The target is GTP cyclohydrolase 1.

Target sequence: MATVNGDHTTNNIKAKKPRPLLARTWSENYEIKDVEVPGSPQTPRTSTTPGHENCTFHHDLELDHRPPTREDMLPEMSRSYKLLLASLGENPERQGLLKTPERAAKAMLFFTKGYDQSLEEVLNDAIFDEDHDEMVVVKDIEMFSMCEHHLVPFYGKVSIGYLPCGKILGLSKLARIVEIYSRRLQVQERLTKQIAVAVTKAVQPAGVAVIVEGTHMCMVMRGVQKINSKTVTSTMLGVFRDDPKTREEFLNLVQSK

Starting binder sequence: GRLPLPEMLRRLRKFFRKLRAFLKRNGFTDEEVNDFKRMMYFAHIRKIYPEFTEEMFDKFLKS

Predicted complex (target, then binder):
Amino acid sequence: MATVNGDHTTNNIKAKKPRPLLARTWSENYEIKDVEVPGSPQTPRTSTTPGHENCTFHHDLELDHRPPTREDMLPEMSRSYKLLLASLGENPERQGLLKTPERAAKAMLFFTKGYDQSLEEVLNDAIFDEDHDEMVVVKDIEMFSMCEHHLVPFYGKVSIGYLPCGKILGLSKLARIVEIYSRRLQVQERLTKQIAVAVTKAVQPAGVAVIVEGTHMCMVMRGVQKINSKTVTSTMLGVFRDDPKTREEFLNLVQSK
Amino acid sequence: GRLPLPEMLRRLRKFFRKLRAFLKRNGFTDEEVNDFKRMMYFAHIRKIYPEFTEEMFDKFLKS
């Protein structure tokens, strides 16, 4: 059994295939929602907000969150930013600020476009049947996101490992998964968990590991976390959670020069 | 302890260069990037550094 990504764990036995985290594909089976992903919380359904009838907050399993009102939101968001300027004591009609509300709204809509994207549509043609069972690792995927607490950007790097169990992703699609969930109002821990769950849904692996290293400038500006300006979060699922040797191999590959 | 203002601005400039590069390759103009930076960060800076003026921010954005 040949290694795919330079891992020198050897030995080529189909009888050693890793067991997938999920017993079924995600294509259309409602029963998959009843199978709990290890470490994921249960979420009651309490929202009455249009487009949020199936979400309570930004729950780890809320991968298909789609607000129904994103189209044509630019004028409304621009008006809100104009009101914000006035509330700050500025004259929104002065020449230097005339286009500021629209420009800020355009950028905010870009930073939240992940709500408009479907995991299924992004992955449609990039899942391959492969009889490879060596660990796949992609490291240092660039990430820009929006902090839901301060409504300012944060950025960093995402490293993903998974142990295939009959299916692999095209490597560019891991970056697309990161894009979907980072282009939302986010908390770094939730972003980390959502990426791990999305990879699990995409290829039903024996396990997933995700590490996010983020820089949050609002904390750096305040001096609260001067020395530790980077925040690191991780999610380990399946064999990465249960087998220290698998977890150590991933960490060594991510830390390698 | 808050950072001295010049040090905070040096660190923010590094972040702003990354943010600008990201937004530019996603189709934003420099004017759009600077207006977004103002709307998102000026109030945060003022909260920590009340002496920081809009004129100082405009100068900082141009550098």

None of these binders was made or assayed, and every structure and binding effect described is a computed prediction.

For binding to the target, the replacements E31→D and E32→Q in the binder's second helix were predicted to be detrimental. D31 gained a salt bridge to the target's R103, while the uncharged Q32 lost the salt bridge and packing that E32 had made with the target's K106. The new charge pair apparently did not compensate, and the starting design was kept.

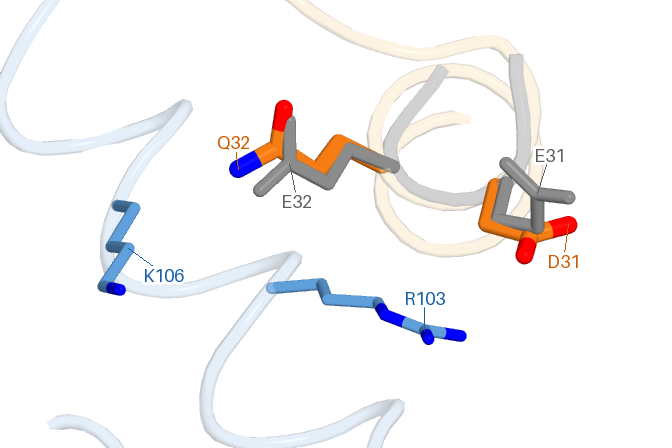
Binder replacements E31→D and E32→Q beside the target's R103 and K106, with old side chains in gray, new ones in orange and target residues in blue. In every panel, a dashed line is a polar contact in that particular model; the text follows the consensus of the predictions, so the two can differ.

E32→S with E54→V was expected to leave binding neither tighter nor looser, and was not adopted. S32 also gave up the target's K106, so that loss alone was an unlikely explanation for the previous result. In the third helix, V54 removed both a salt bridge to the target's R94 and a repulsion from its E90, effects that may have canceled.

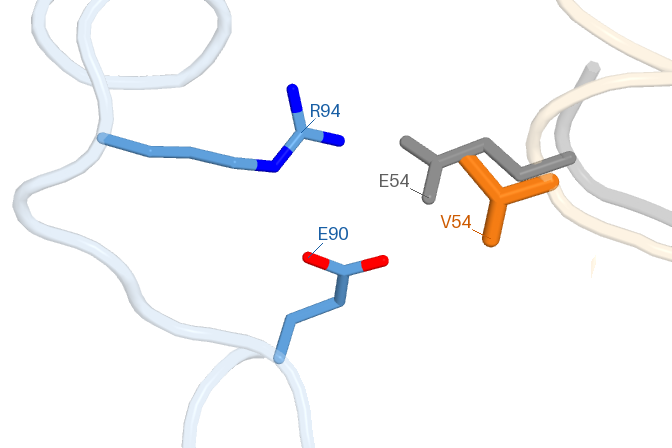
Binder replacement E54→V near the target's E90 and R94.

L23→E with Y41→F: no predicted change in binding. In the first helix, E23 kept contact with the target's F111 but lost F110. Lacking a hydroxyl, F41 could not hydrogen-bond to the backbone of the target's P153, though it still lay against V152 and P153 and traded M221 for M217. New packing by binder residues F15 and I45 may have offset the losses. Neither replacement was retained.

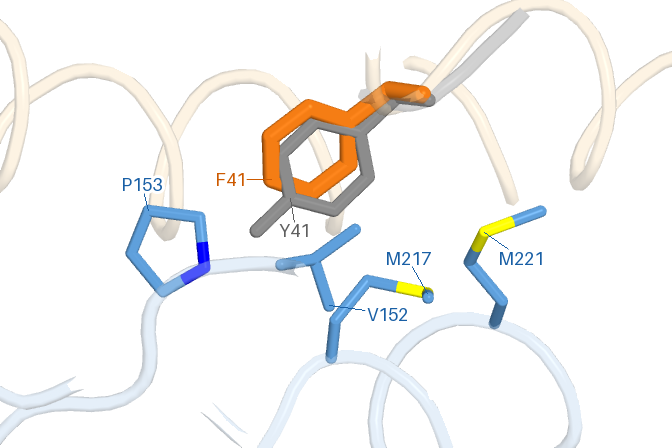
Binder replacement Y41→F among the target's V152, P153, M217 and M221.

The pairing of R2→H and F22→Y was predicted to be detrimental to binding, and was dropped. Position 2, in the N-terminal loop, only grazed the target with either side chain. Y22 stayed against the target's F110, F111 and F144 and hydrogen-bonded to R183, while the binder's H44 lost its bond to the backbone of the target's H150. An added hydrogen bond thus did not guarantee a gain.

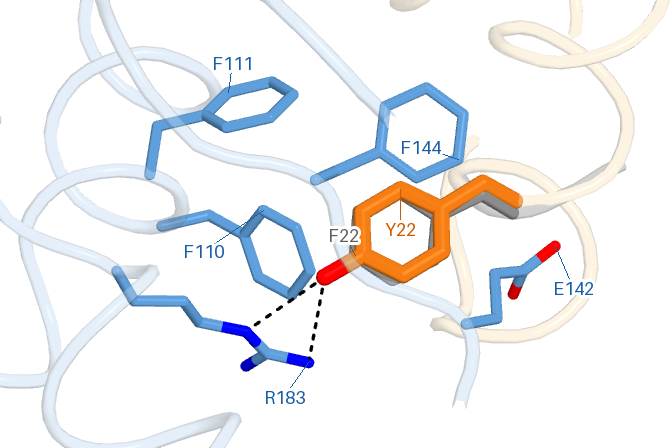
Binder replacement F22→Y with the target's F110, F111, E142, F144 and R183.

L19→E and F22→E together made the modelled binder far looser than the best design so far. Both first-helix residues had rested on the target's cluster of phenylalanines. E19 lost the target's F144 and P153, and E22 lost F110 and F111 while forming a salt bridge to R183. Stripping water from carboxylates on so nonpolar a surface probably cost more than the bridge returned, and the variant was discarded.

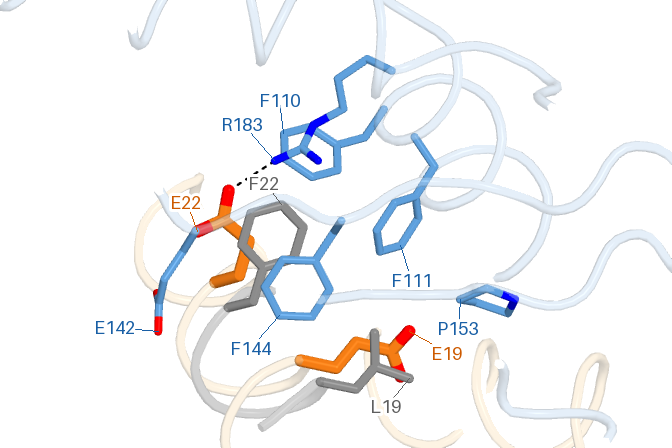
Binder replacements L19→E and F22→E facing the target's F110, F111, F144, P153 and R183.

F16→W with E31→D: a far better binder by prediction, and the new best design so far. F16, in the first helix, had made no lasting target contact, whereas the larger indole reached the target's M217. D31 now only brushed the target's R103. The binder's R2 and L3 also gained backbone hydrogen bonds to the target's Q225 and G223, respectively, so the benefit may have come partly from a reseated N-terminus.

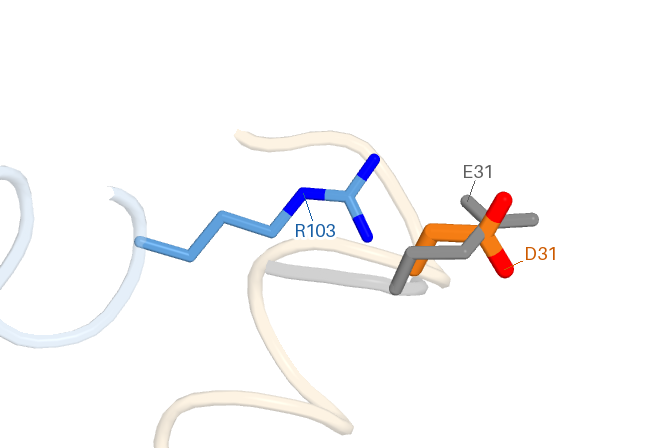
Binder replacement E31→D beside the target's R103.

For binding, N26→M and F28→M were predicted to be strongly detrimental, and neither was kept. M26 touched the target's F110 as N26 had. In the loop after the first helix, M28 kept the target's A107 and F110 but lost K106, and the recently gained N-terminal hydrogen bonds disappeared. A flexible chain may have filled this site less well than a flat ring.

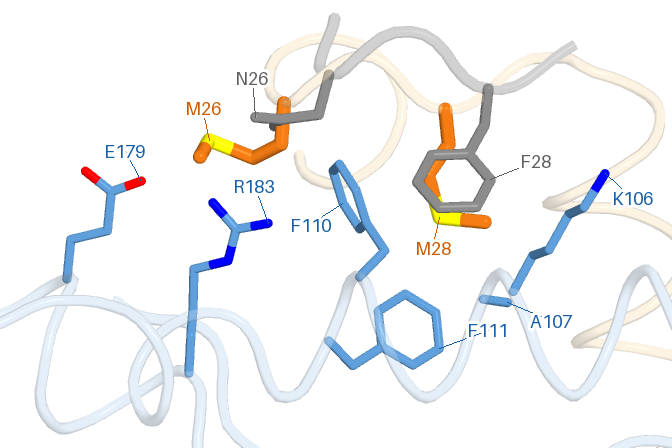
Binder replacements N26→M and F28→M near the target's K106, A107, F110 and F111.

L12→I with E54→Q was expected to give a much looser binder, and was set aside. L12 had packed against the target's V220, which the β-branched I12 scarcely reached. Q54 had little contact with the target's E90 or R94. Because losing the same charge had been tolerated in the V54 variant, a poorer fit of the first helix was the likelier cause.

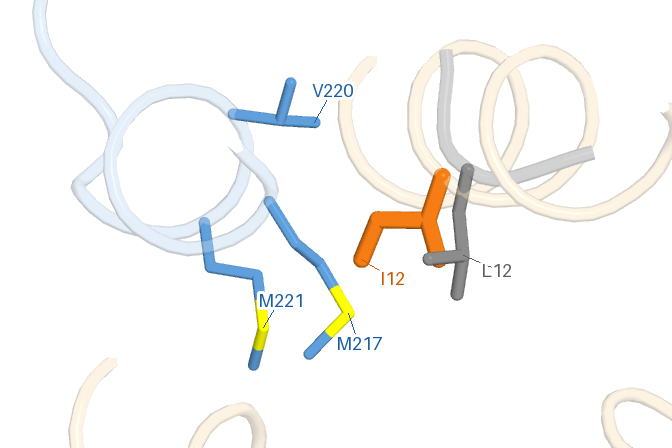
Binder replacement L12→I near the target's M217, V220 and M221.

M40→I with F42→L, both in the second helix: a better binder in the prediction, carried forward as the best design so far. I40 met the target's V152 and M217 just as M40 had. L42 retained the target's E90 and L97 but lost L85. The contacts did not account for the improvement.

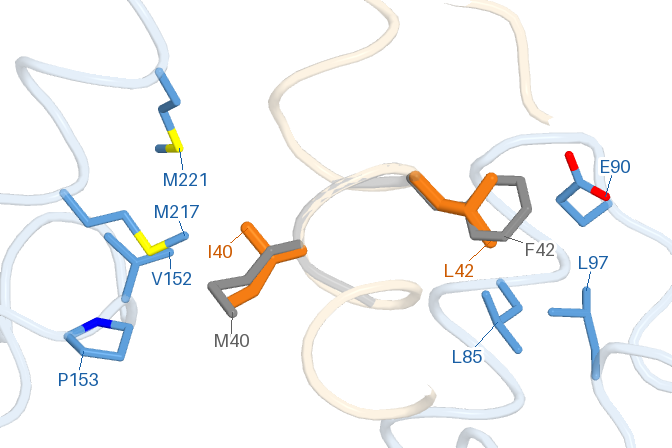
Binder replacements M40→I and F42→L with the target's L85, E90, L97, V152 and M217.

For binding to the target, F28→Q with I48→L was computed to be detrimental. The polar Q28 only skimmed the target's K106, A107 and F110, which the ring had covered. At the end of the second helix, L48 added the target's M221 to an existing contact with R222. That gain, and new polar bonds from the binder's D31 and D35, seemingly could not replace the aromatic packing, and the variant was dropped.

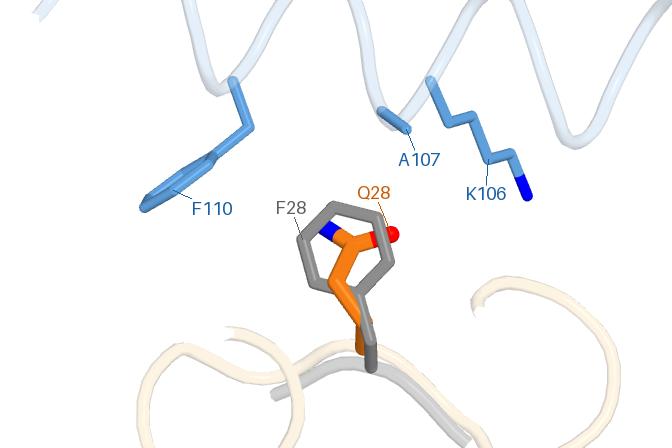
Binder replacement F28→Q beside the target's K106, A107 and F110.

M8→F with D31→E left the modelled binder about as tight as the best design so far, which was retained. F8, early in the first helix, touched the target's V220 as well as M221, but the binder's L12 lost V220. Position 31 remained at the fringe of the target's R103. Its tolerance of the original glutamate suggested, without proving, that W16 had driven the earlier large gain.

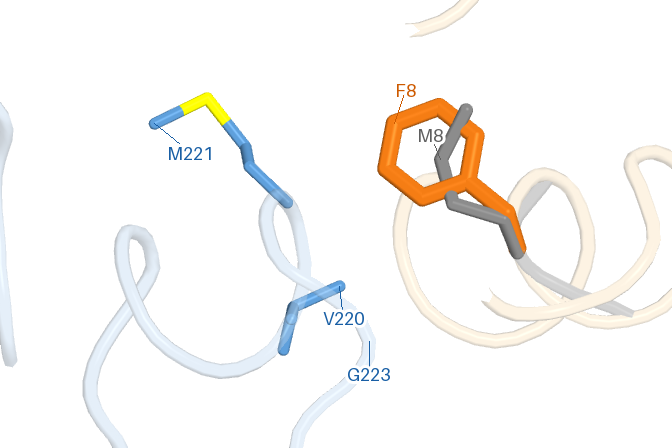
Binder replacement M8→F with the target's V220, M221 and G223.

L19→E with E32→V: a far worse predicted binder, and not kept. E19 pulled away from the target's F144 and P153, and V32 lost the salt bridge to its K106. The whole binder shifted, with L12, F15 and W16 all losing contacts. As the S32 variant had managed without that bridge, the charge at position 19 was again the chief suspect.

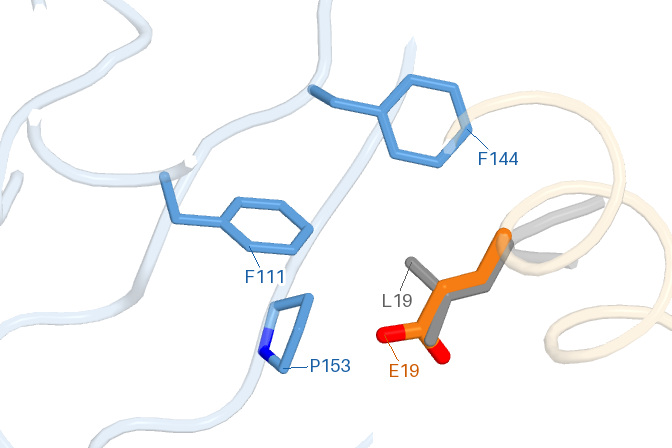
Binder replacement L19→E near the target's F111, F144 and P153.

G1→N and K37→M were predicted to be beneficial for binding, and this variant became the best design so far. G1 had hardly engaged the target, whereas N1 made a backbone hydrogen bond to the target's Q225, as R2 did once more. In the second helix, K37 had lacked a steady partner, but M37 settled against the target's M217 as the binder's W16 left it. Either a firmer terminus or the new nonpolar pairing could have helped.

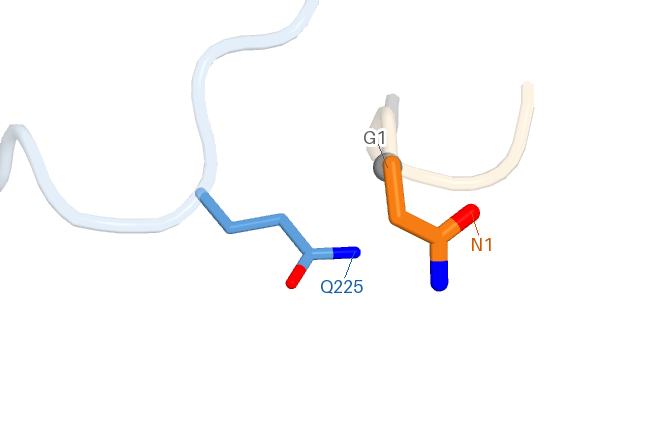
Binder replacement G1→N beside the target's Q225.

F28→P with E54→R was expected to loosen binding greatly, and was rejected. The compact P28 reached the target's F110 but no longer K106 or A107. R54 reversed the local electrostatics, pairing with the target's E90 while approaching the like charge of R94. Since that merely exchanged partners, the missing aromatic ring seemed the more plausible cause.

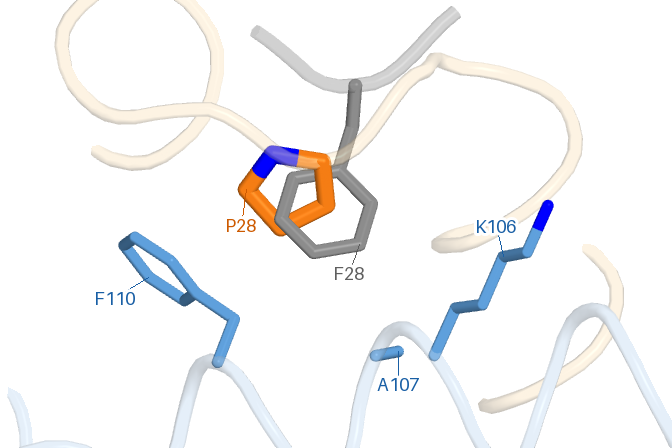
Binder replacement F28→P near the target's K106, A107 and F110.

M39→I with I48→Y: no change in predicted binding, and neither was adopted. In the middle of the second helix, I39 preserved methionine's packing against the target's Y81, L85, T100 and A104. Y48 kept the target's R222 but lost M221, while the binder's Y49 gained contact with the target's G223.

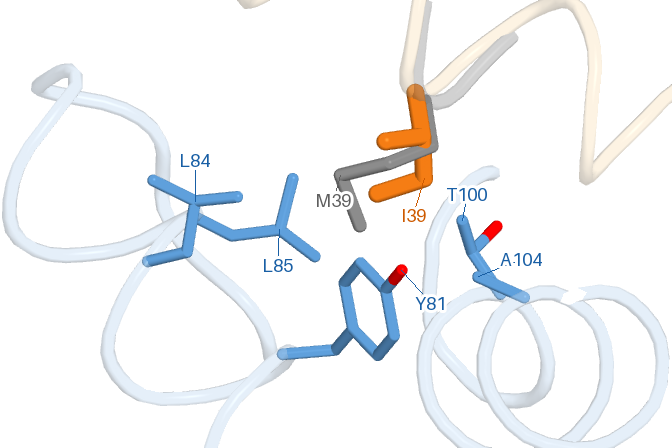
Binder replacement M39→I among the target's Y81, L84, L85, T100 and A104.

The best design overall carried G1→N, F16→W, E31→D, K37→M, M40→I and F42→L. It was predicted to bind far better than the starting design, with a confidently modelled interface.

Final binder sequence: NRLPLPEMLRRLRKFWRKLRAFLKRNGFTDDEVNDFMRMIYLAHIRKIYPEFTEEMFDKFLKS

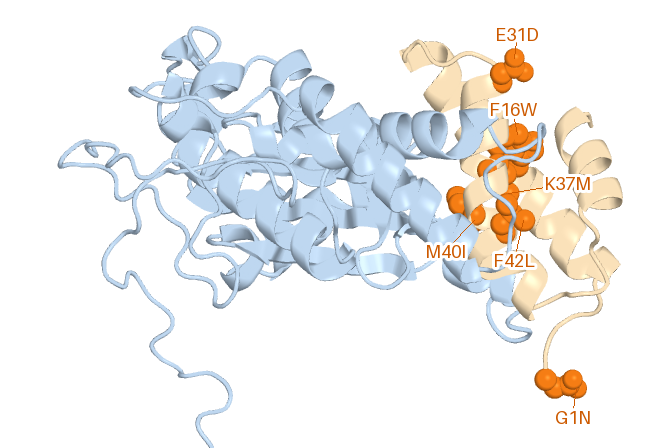
The final complex, with the target in pale blue, the binder in pale orange and the side chains that differ from the start as orange spheres.

Although replacements always came in pairs, the predictions favored a consistent, largely nonpolar face. On the binder, that meant leucine at 19 against the target's F144 and P153, phenylalanine at 22 against its F110, F111 and F144, and phenylalanine at 28 over its K106, A107 and F110. Around the target's M217, V220 and M221, they favored binder residues L12, W16, M37 and I40, with backbone hydrogen bonds tying the N-terminus to the target's G223 and Q225. The binder's F15, F36 and H44 also carried contacts but were never varied.

Binder positions 8, 39 and 48 tolerated other hydrophobic side chains, and the charged positions 31, 32 and 54 appeared adaptable. The predictions disfavored variants that put carboxylates on the target's aromatic cluster, removed the ring at binder position 28 or introduced β-branching at 12, and added salt bridges did not rescue lost nonpolar packing.